Designing a minibinder against an OsmC family protein

The target is an OsmC family protein from Anaeromyxobacter, and the sequence used here may be just one domain of it. The binding site consists of a β-strand with an available edge, the loop leading into that strand, and the neighboring helices.

Target sequence: MSEYDVTARSTDVFGRVLCGIRDHHFIIDGPVINGAPGEEVTPVEVSLSAVAACGVELIQALARKENMPLRTVGVKMHGVLDRAKQPRSDVRTLNSVAMDFTLGGVDDSQAAVLVAGFKRL

The starting design is a minibinder of 69 residues, with three strands and a helix.

Starting sequence: GEPKWRITYLFKNTVKGPVDEPLQFLIQLAILAAMLAGGDDDDKSKKTIKFRTPEGTEVTIEVESEIRR

Folding the sequences together gives this model.
Amino acid sequence: MSEYDVTARSTDVFGRVLCGIRDHHFIIDGPVINGAPGEEVTPVEVSLSAVAACGVELIQALARKENMPLRTVGVKMHGVLDRAKQPRSDVRTLNSVAMDFTLGGVDDSQAAVLVAGFKRL
Amino acid sequence: GEPKWRITYLFKNTVKGPVDEPLQFLIQLAILAAMLAGGDDDDKSKKTIKFRTPEGTEVTIEVESEIRR
Repeated sequence: MSEYDVTARSTDVFGRVLCGIRDHHFIIDGPVINGAPGEEVTPVEVSLSAVAACGVELIQALARKENMPLRTVGVKMHGVLDRAKQPRSDVRTLNSVAMDFTLGGVDDSQAAVLVAGFKRL
Repeated sequence: GEPKWRITYLFKNTVKGPVDEPLQFLIQLAILAAMLAGGDDDDKSKKTIKFRTPEGTEVTIEVESEIRR
């Protein structure tokens, strides 16, 4: 069983939120369109970064399991939220996400196994 | 450098009923969970997630994913 505790509290700036996880603290800003500062990372950006980090770790773990000579893993995330392409005018959700993987130390066959392994997750 | 491998996820959402800010966030979480929940070994796959809120809003998320070299 795993338990997770996360805190979030307002600051004196609208839409600027102080988050806490164990001894780590960081700011998440709402987007400017909602009247927030938009200077620190936004909730969608943090969410995408969590997925990216998961991708890196899973690829590393799979490479280790398969005894592959993986040296480096890079993942770039590109999310699109187009308000004009929503099912309704009052819906604002991601339309697409692209994950670009750069794997060092493995050949094409090994890279294909690792990326497919993440997708299979 | 240029990416060597790419996974593309395309989302099609159908929403029937009221939508508020908490539901927007819930749909975003469902989309991200769908990416992490995976699917099959095929280079191209499609899956559907459905849920209903306590307010009676019905949400359907279709996820299309593809691996490209």

All structures and binding effects described here are computed rather than measured. Each candidate is made from the working design, the best so far, and compared with it. Mutations always refer to the binder.

The first candidate, L10F with G38S, is predicted to be harmless. Phe10, on the binder's first strand, only grazes target Asn95 and Ser96, as leucine did, so the larger ring finds little to cover. Loop residue Ser38 makes no lasting contact. The starting design remains the working design.

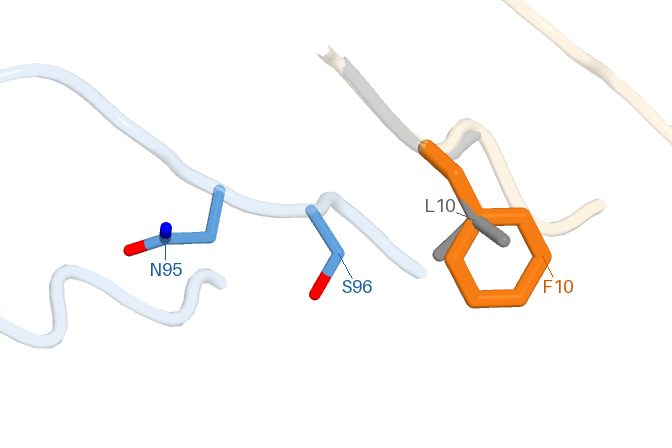
L10F is shown with the old side chain in gray, the new one in orange, and target Asn95 and Ser96 in blue. The close-ups each come from a single predicted structure, whose polar contacts are dashed; the description keeps to bonds found in a majority of the models.

Combining V15Q with G39D leaves predicted binding about the same. Binder Asp39 forms a salt bridge with target Lys119 and backbone hydrogen bonds with Lys119 and Arg120. On the first strand, however, glutamine gives up valine's packing against target Arg88. Gain and loss may cancel, and neither mutation is kept.

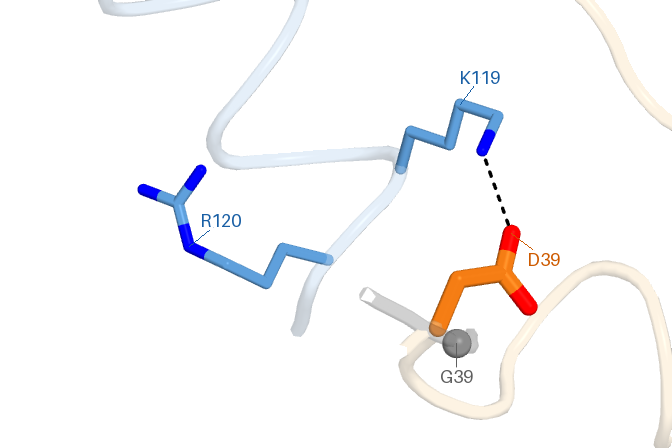
G39D is shown beside target Lys119 and Arg120.

The pair E66Y and R69Q is predicted to be harmless. Position 66, on the third strand, hardly reaches target Lys119 with either side chain. Glutamine at the binder's C-terminus loses arginine's salt bridge to target Asp108, which suggests that this charge pair is dispensable here. The pair is not adopted.

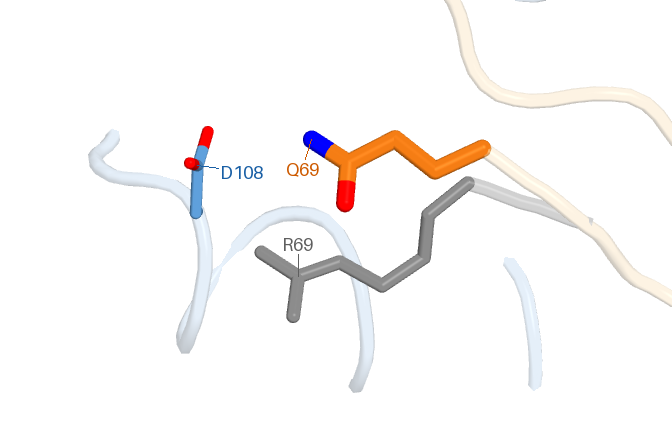
R69Q is shown near target Asp108.

A candidate carrying L36I and E66W is expected to bind about as well as the working design, and is set aside. In the binder's helix, Leu36 rests against target Val51, Phe118 and Leu121, whereas isoleucine retains only Val51. Binder Trp66 stays at the margin of the interface despite its size.

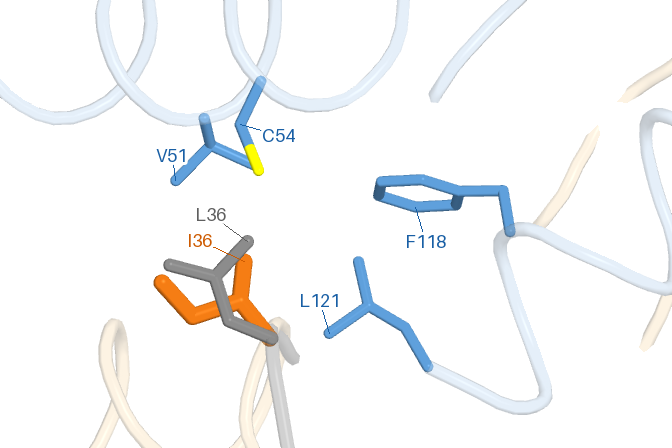
L36I is shown among target Val51, Cys54, Phe118 and Leu121.

Together, M35I and G38A are predicted to be neutral. Helix residue 35 keeps its contact with target Val97 and exchanges Met99 for Phe118, while the backbone of binder Ala38 gains a hydrogen bond to target Leu121. These contacts bring no net advantage, so the working design stands.

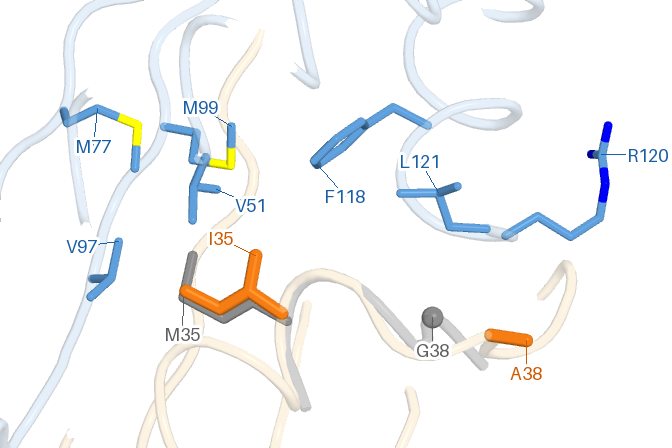
M35I and G38A are shown with target Val97, Met99, Phe118 and Leu121.

M35I alone is predicted to be helpful. Isoleucine again lies against target Val97 and Phe118, and binder Ile31 gains contact with target Leu94, although binder Asp41 loses its salt bridge to target Arg120. A compact, branched side chain may fit this hydrophobic patch better than flexible methionine. Comparison with the previous candidate suggests that G38A offsets the benefit. M35I enters the working design.

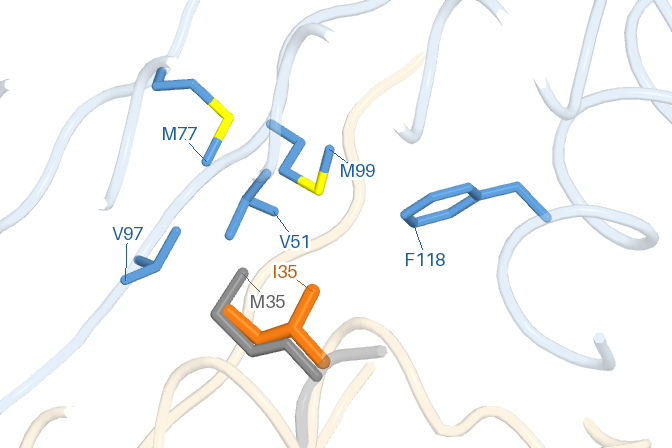
M35I is shown among target Val51, Met77, Val97, Met99 and Phe118.

With G39M and D41Q, the candidate is expected to be a weaker binder. The backbone hydrogen bond of loop residue 39 shifts from target Arg120 to Lys119, and binder Gln41 settles against Arg120. These contacts do not explain the decline, and both mutations are discarded.

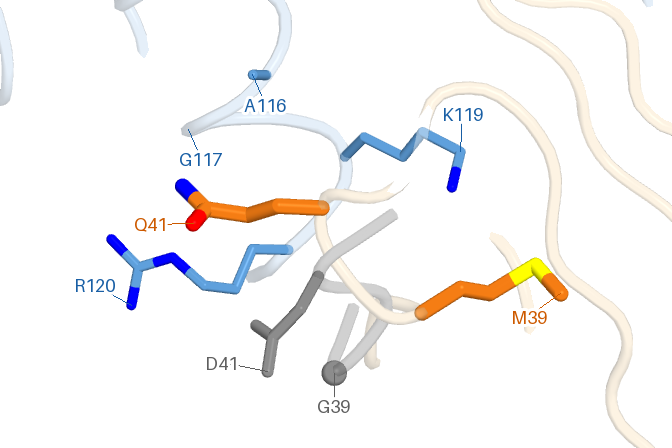
G39M and D41Q are shown beside target Ala116, Gly117, Lys119 and Arg120.

The combination of R6E and S65D is predicted to be harmful. On the first strand, Arg6 forms a salt bridge with target Asp100, and glutamate instead puts like charges side by side. Repulsion is a plausible cause, though the two mutations are not tested separately. A new salt bridge from Asp65, on the third strand, to target Lys119 does not rescue the candidate.

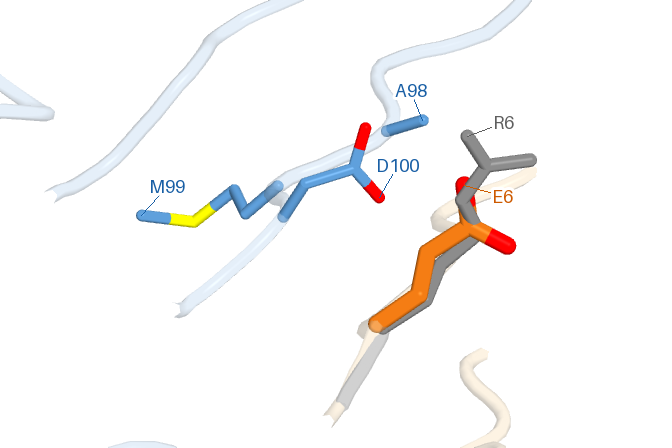
R6E is shown opposite target Ala98, Met99 and Asp100.

L36V is predicted to be harmless. The shorter side chain loses target Cys54 but holds on to Val51, which binder Ile35 now reaches too. Leucine, isoleucine and valine all preserve the Val51 contact, which may be the main requirement at position 36. The working design keeps leucine.

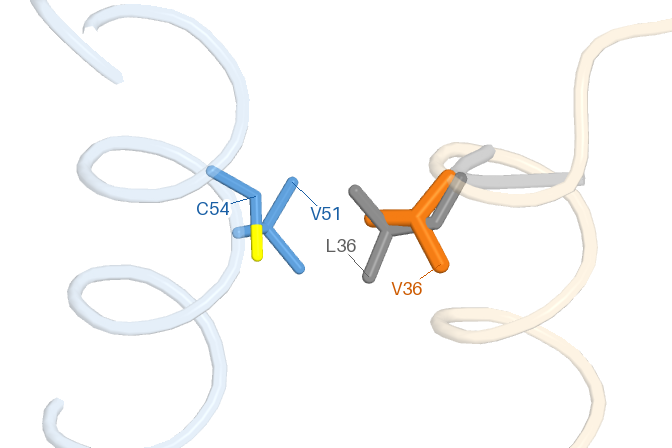
L36V is shown with target Val51 and Cys54.

The candidate with W5Y and D40S is expected to be a stronger binder. On the first strand, Tyr5 preserves tryptophan's backbone pairing with target Phe101 and its packing against Ala111, Ala112 and Val115, while its hydroxyl adds a hydrogen bond to the backbone of Asp108. In the binder's loop, Asp40 simply leans on target Lys119, whereas Ser40 makes backbone hydrogen bonds to Lys119 and Arg120. Either mutation or both could be responsible, and both are carried forward.

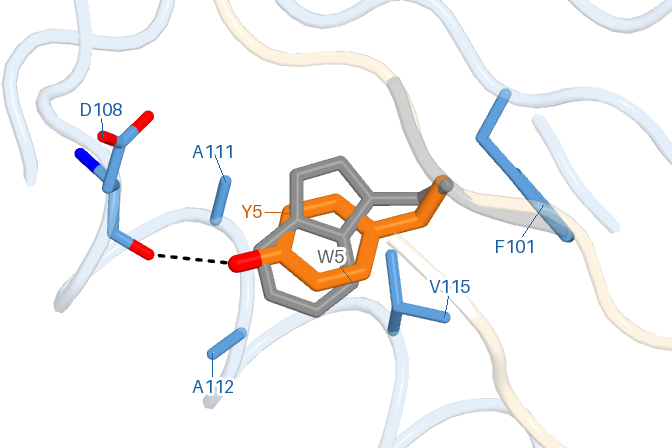
W5Y is shown among target Phe101, Asp108, Ala111, Ala112 and Val115.

Introducing Y9L and I35V is predicted to be harmful, and the pair is dropped. Leucine maintains the first strand's backbone bond to target Val97 but loses tyrosine's contact with Met99. Binder Val35 touches target Val51 and Met99 as well as Val97, so a wider set of contacts is no guarantee of improvement. The missing aromatic ring may matter, although valine could share the blame.

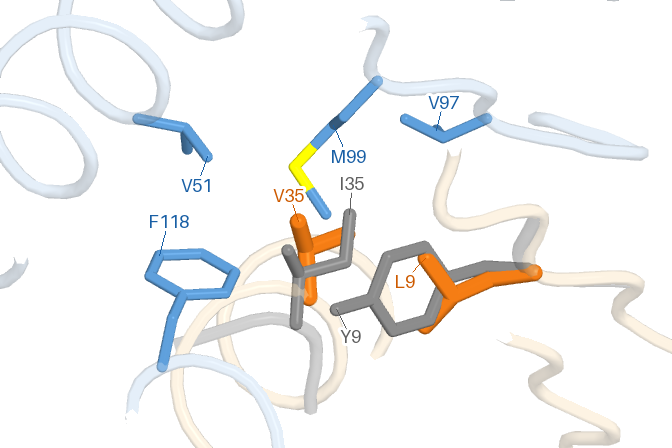
Y9L and I35V are shown with target Val51, Val97, Met99 and Phe118.

E21N with K44R makes little difference to predicted binding. Asparagine removes the salt bridge between the binder's helix and target Arg92, suggesting that it contributes little. On the second strand, Arg44 only brushes target Lys119, as lysine did. Neither mutation is retained.

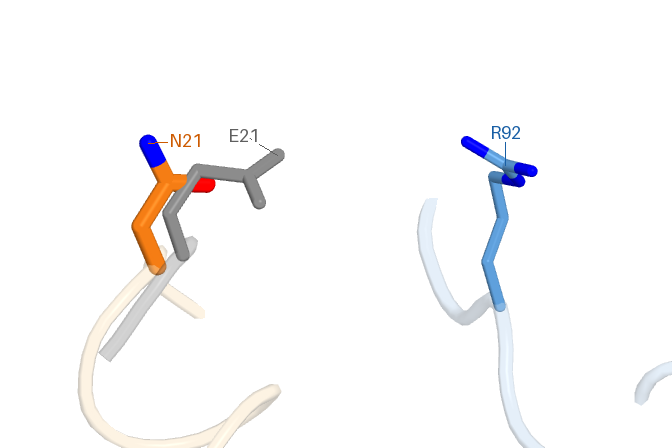
E21N is shown near target Arg92.

Pairing Y9T with R69S is expected to give a weaker binder. Thr9 keeps the backbone bond to target Val97 but no longer reaches Met99, and binder Phe11 loses its packing against Val97. Ser69 gives up the salt bridge to target Asp108. Because that loss was tolerated in the candidate containing R69Q, removal of the Tyr9 ring is the likelier cause. The working design is unchanged.

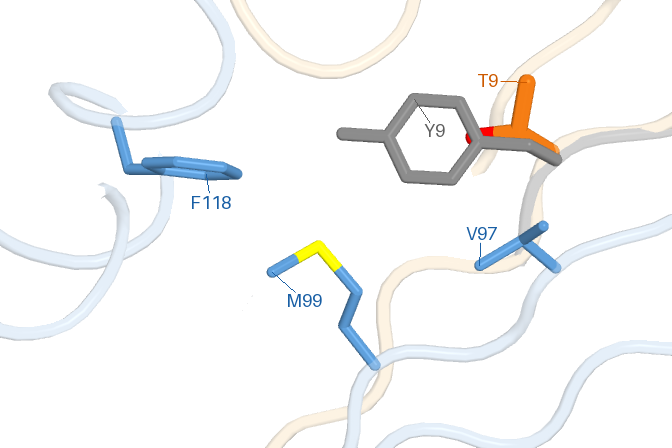
Y9T is shown beside target Val97, Met99 and Phe118.

K4L and G39S together are predicted to be harmful. On the first strand, residue 4 moves from target Thr102 to Asp100, a poor chemical partner for leucine. Ser39 preserves glycine's backbone bonds to target Lys119 and Arg120, but binder Ser40 loses its bond to Arg120. Either region could account for the result, and both mutations are rejected.

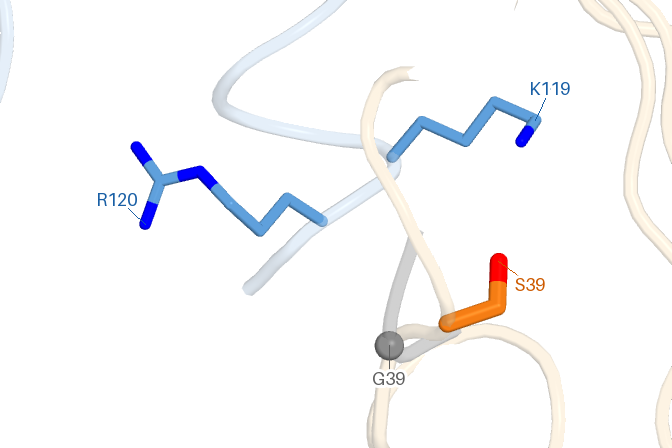
G39S is shown with target Lys119 and Arg120.

The helix mutation Q28N is predicted to be harmless. The shorter amide still bonds to the backbone of target Leu94 and adds a bond to that of Arg92. Meanwhile, binder Val15 and Val19 lose their packing against target Arg88. Contacts seem to be redistributed without net gain, and glutamine stays.

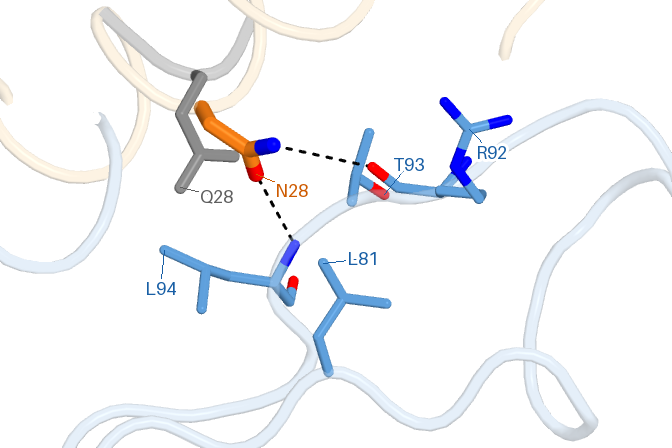
Q28N is shown among target Leu81, Arg92, Thr93 and Leu94.

A candidate with P3S and I31K is expected to be a stronger binder. Ser3 keeps the first strand's backbone pairing with target Leu103 and trades proline's packing against Asp107, Asp108 and Ala111 for a hydrogen bond to Asp108. In the helix, Lys31 replaces isoleucine's packing against target Leu94 with hydrogen bonds to Thr93 and the Leu94 backbone. Both mutations place donors beside target oxygen atoms, which may explain the gain, though their separate contributions are unknown. Both join the working design.

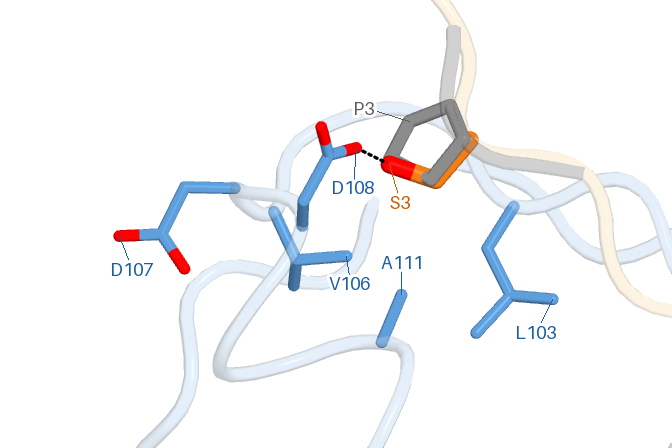
P3S is shown with target Leu103, Val106, Asp107, Asp108 and Ala111.

G39Y is predicted to be harmful and is not kept. Tyr39 retains the backbone bond to target Arg120 but loses the one to Lys119, and binder Asp41 loses contact with target Ala116. This loop may be sensitive to the side chain at position 39. Bulk alone is an incomplete explanation, since small serine appeared in a harmful pair, while aspartate was tolerated in a pair made from the starting design.

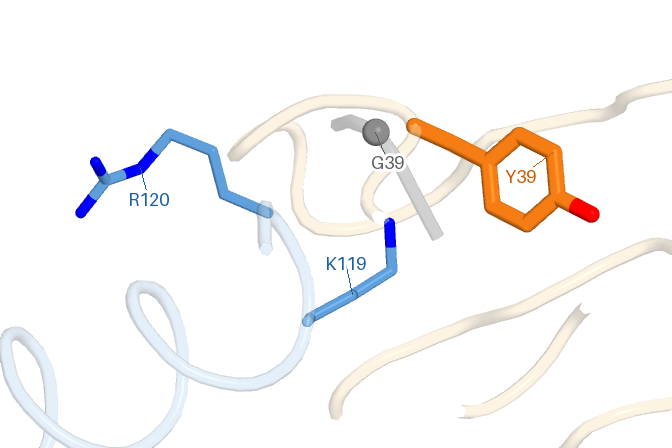
G39Y is shown next to target Lys119 and Arg120.

The loop mutation A37D is predicted to be harmless. Alanine and aspartate both merely skim target Leu121, so the added charge probably has little to interact with. The working design keeps alanine.

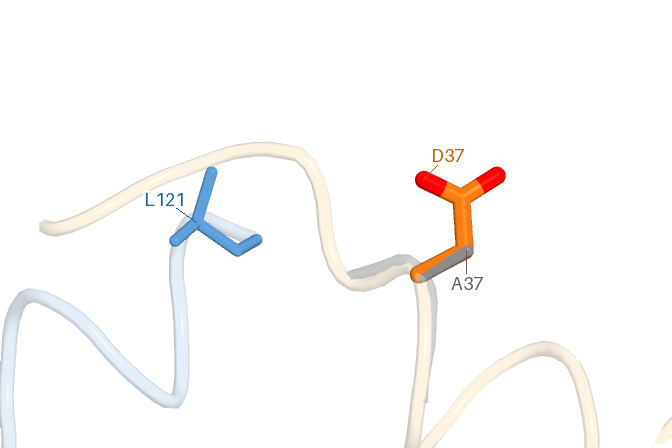
A37D is shown near target Leu121.

The best design overall carries P3S, W5Y, I31K, M35I and D40S. It is expected to be a far stronger binder than the starting design, and its interface is modelled with confidence.

Final sequence: GESKYRITYLFKNTVKGPVDEPLQFLIQLAKLAAILAGGSDDDKSKKTIKFRTPEGTEVTIEVESEIRR

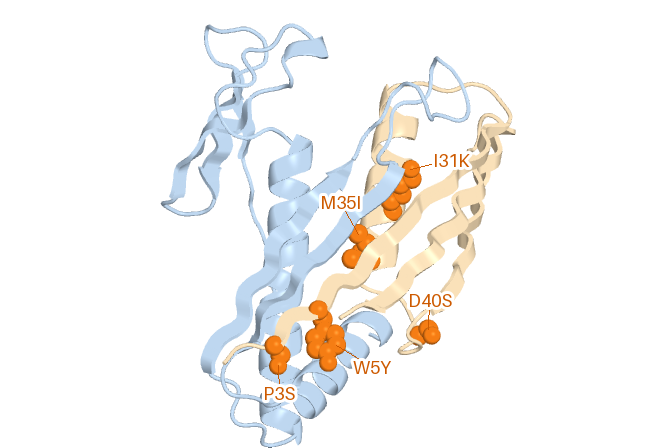
The final complex is shown with the target in pale blue, the binder in pale orange, and side chains that differ from the start as orange spheres.

Against this target, the predictions favor a binder whose first strand pairs with the target's strand edge, joining binder positions 3, 5, 7, 9 and 11 by backbone hydrogen bonds to target Leu103, Phe101, Met99, Val97 and Asn95. Binder Tyr5, Ile7, Tyr9 and Phe11 cover the adjoining hydrophobic surface, and Arg6 complements target Asp100. The favored design also offers hydroxyl groups to target Asp108 from positions 3 and 5, although each arrived with a second mutation.

On the binder's helix, the predictions favor isoleucine at 35, against target Val97 and Phe118, and accept several aliphatic residues at 36. Polar side chains, an amide at 28 and lysine at 31, suit the target loop around Thr93 and Leu94. In the binder's following loop, Gly39 and Ser40 present their backbone to the target around Lys119 and Arg120.

The clearest mutation to avoid is G39Y. Evidence from pairs also argues against methionine or serine at 39, a smaller nonaromatic residue at 9, a negative charge at 6, and possibly leucine at 4. The mutations tried at peripheral binder positions 10, 37, 44 and 66 offer no predicted gain.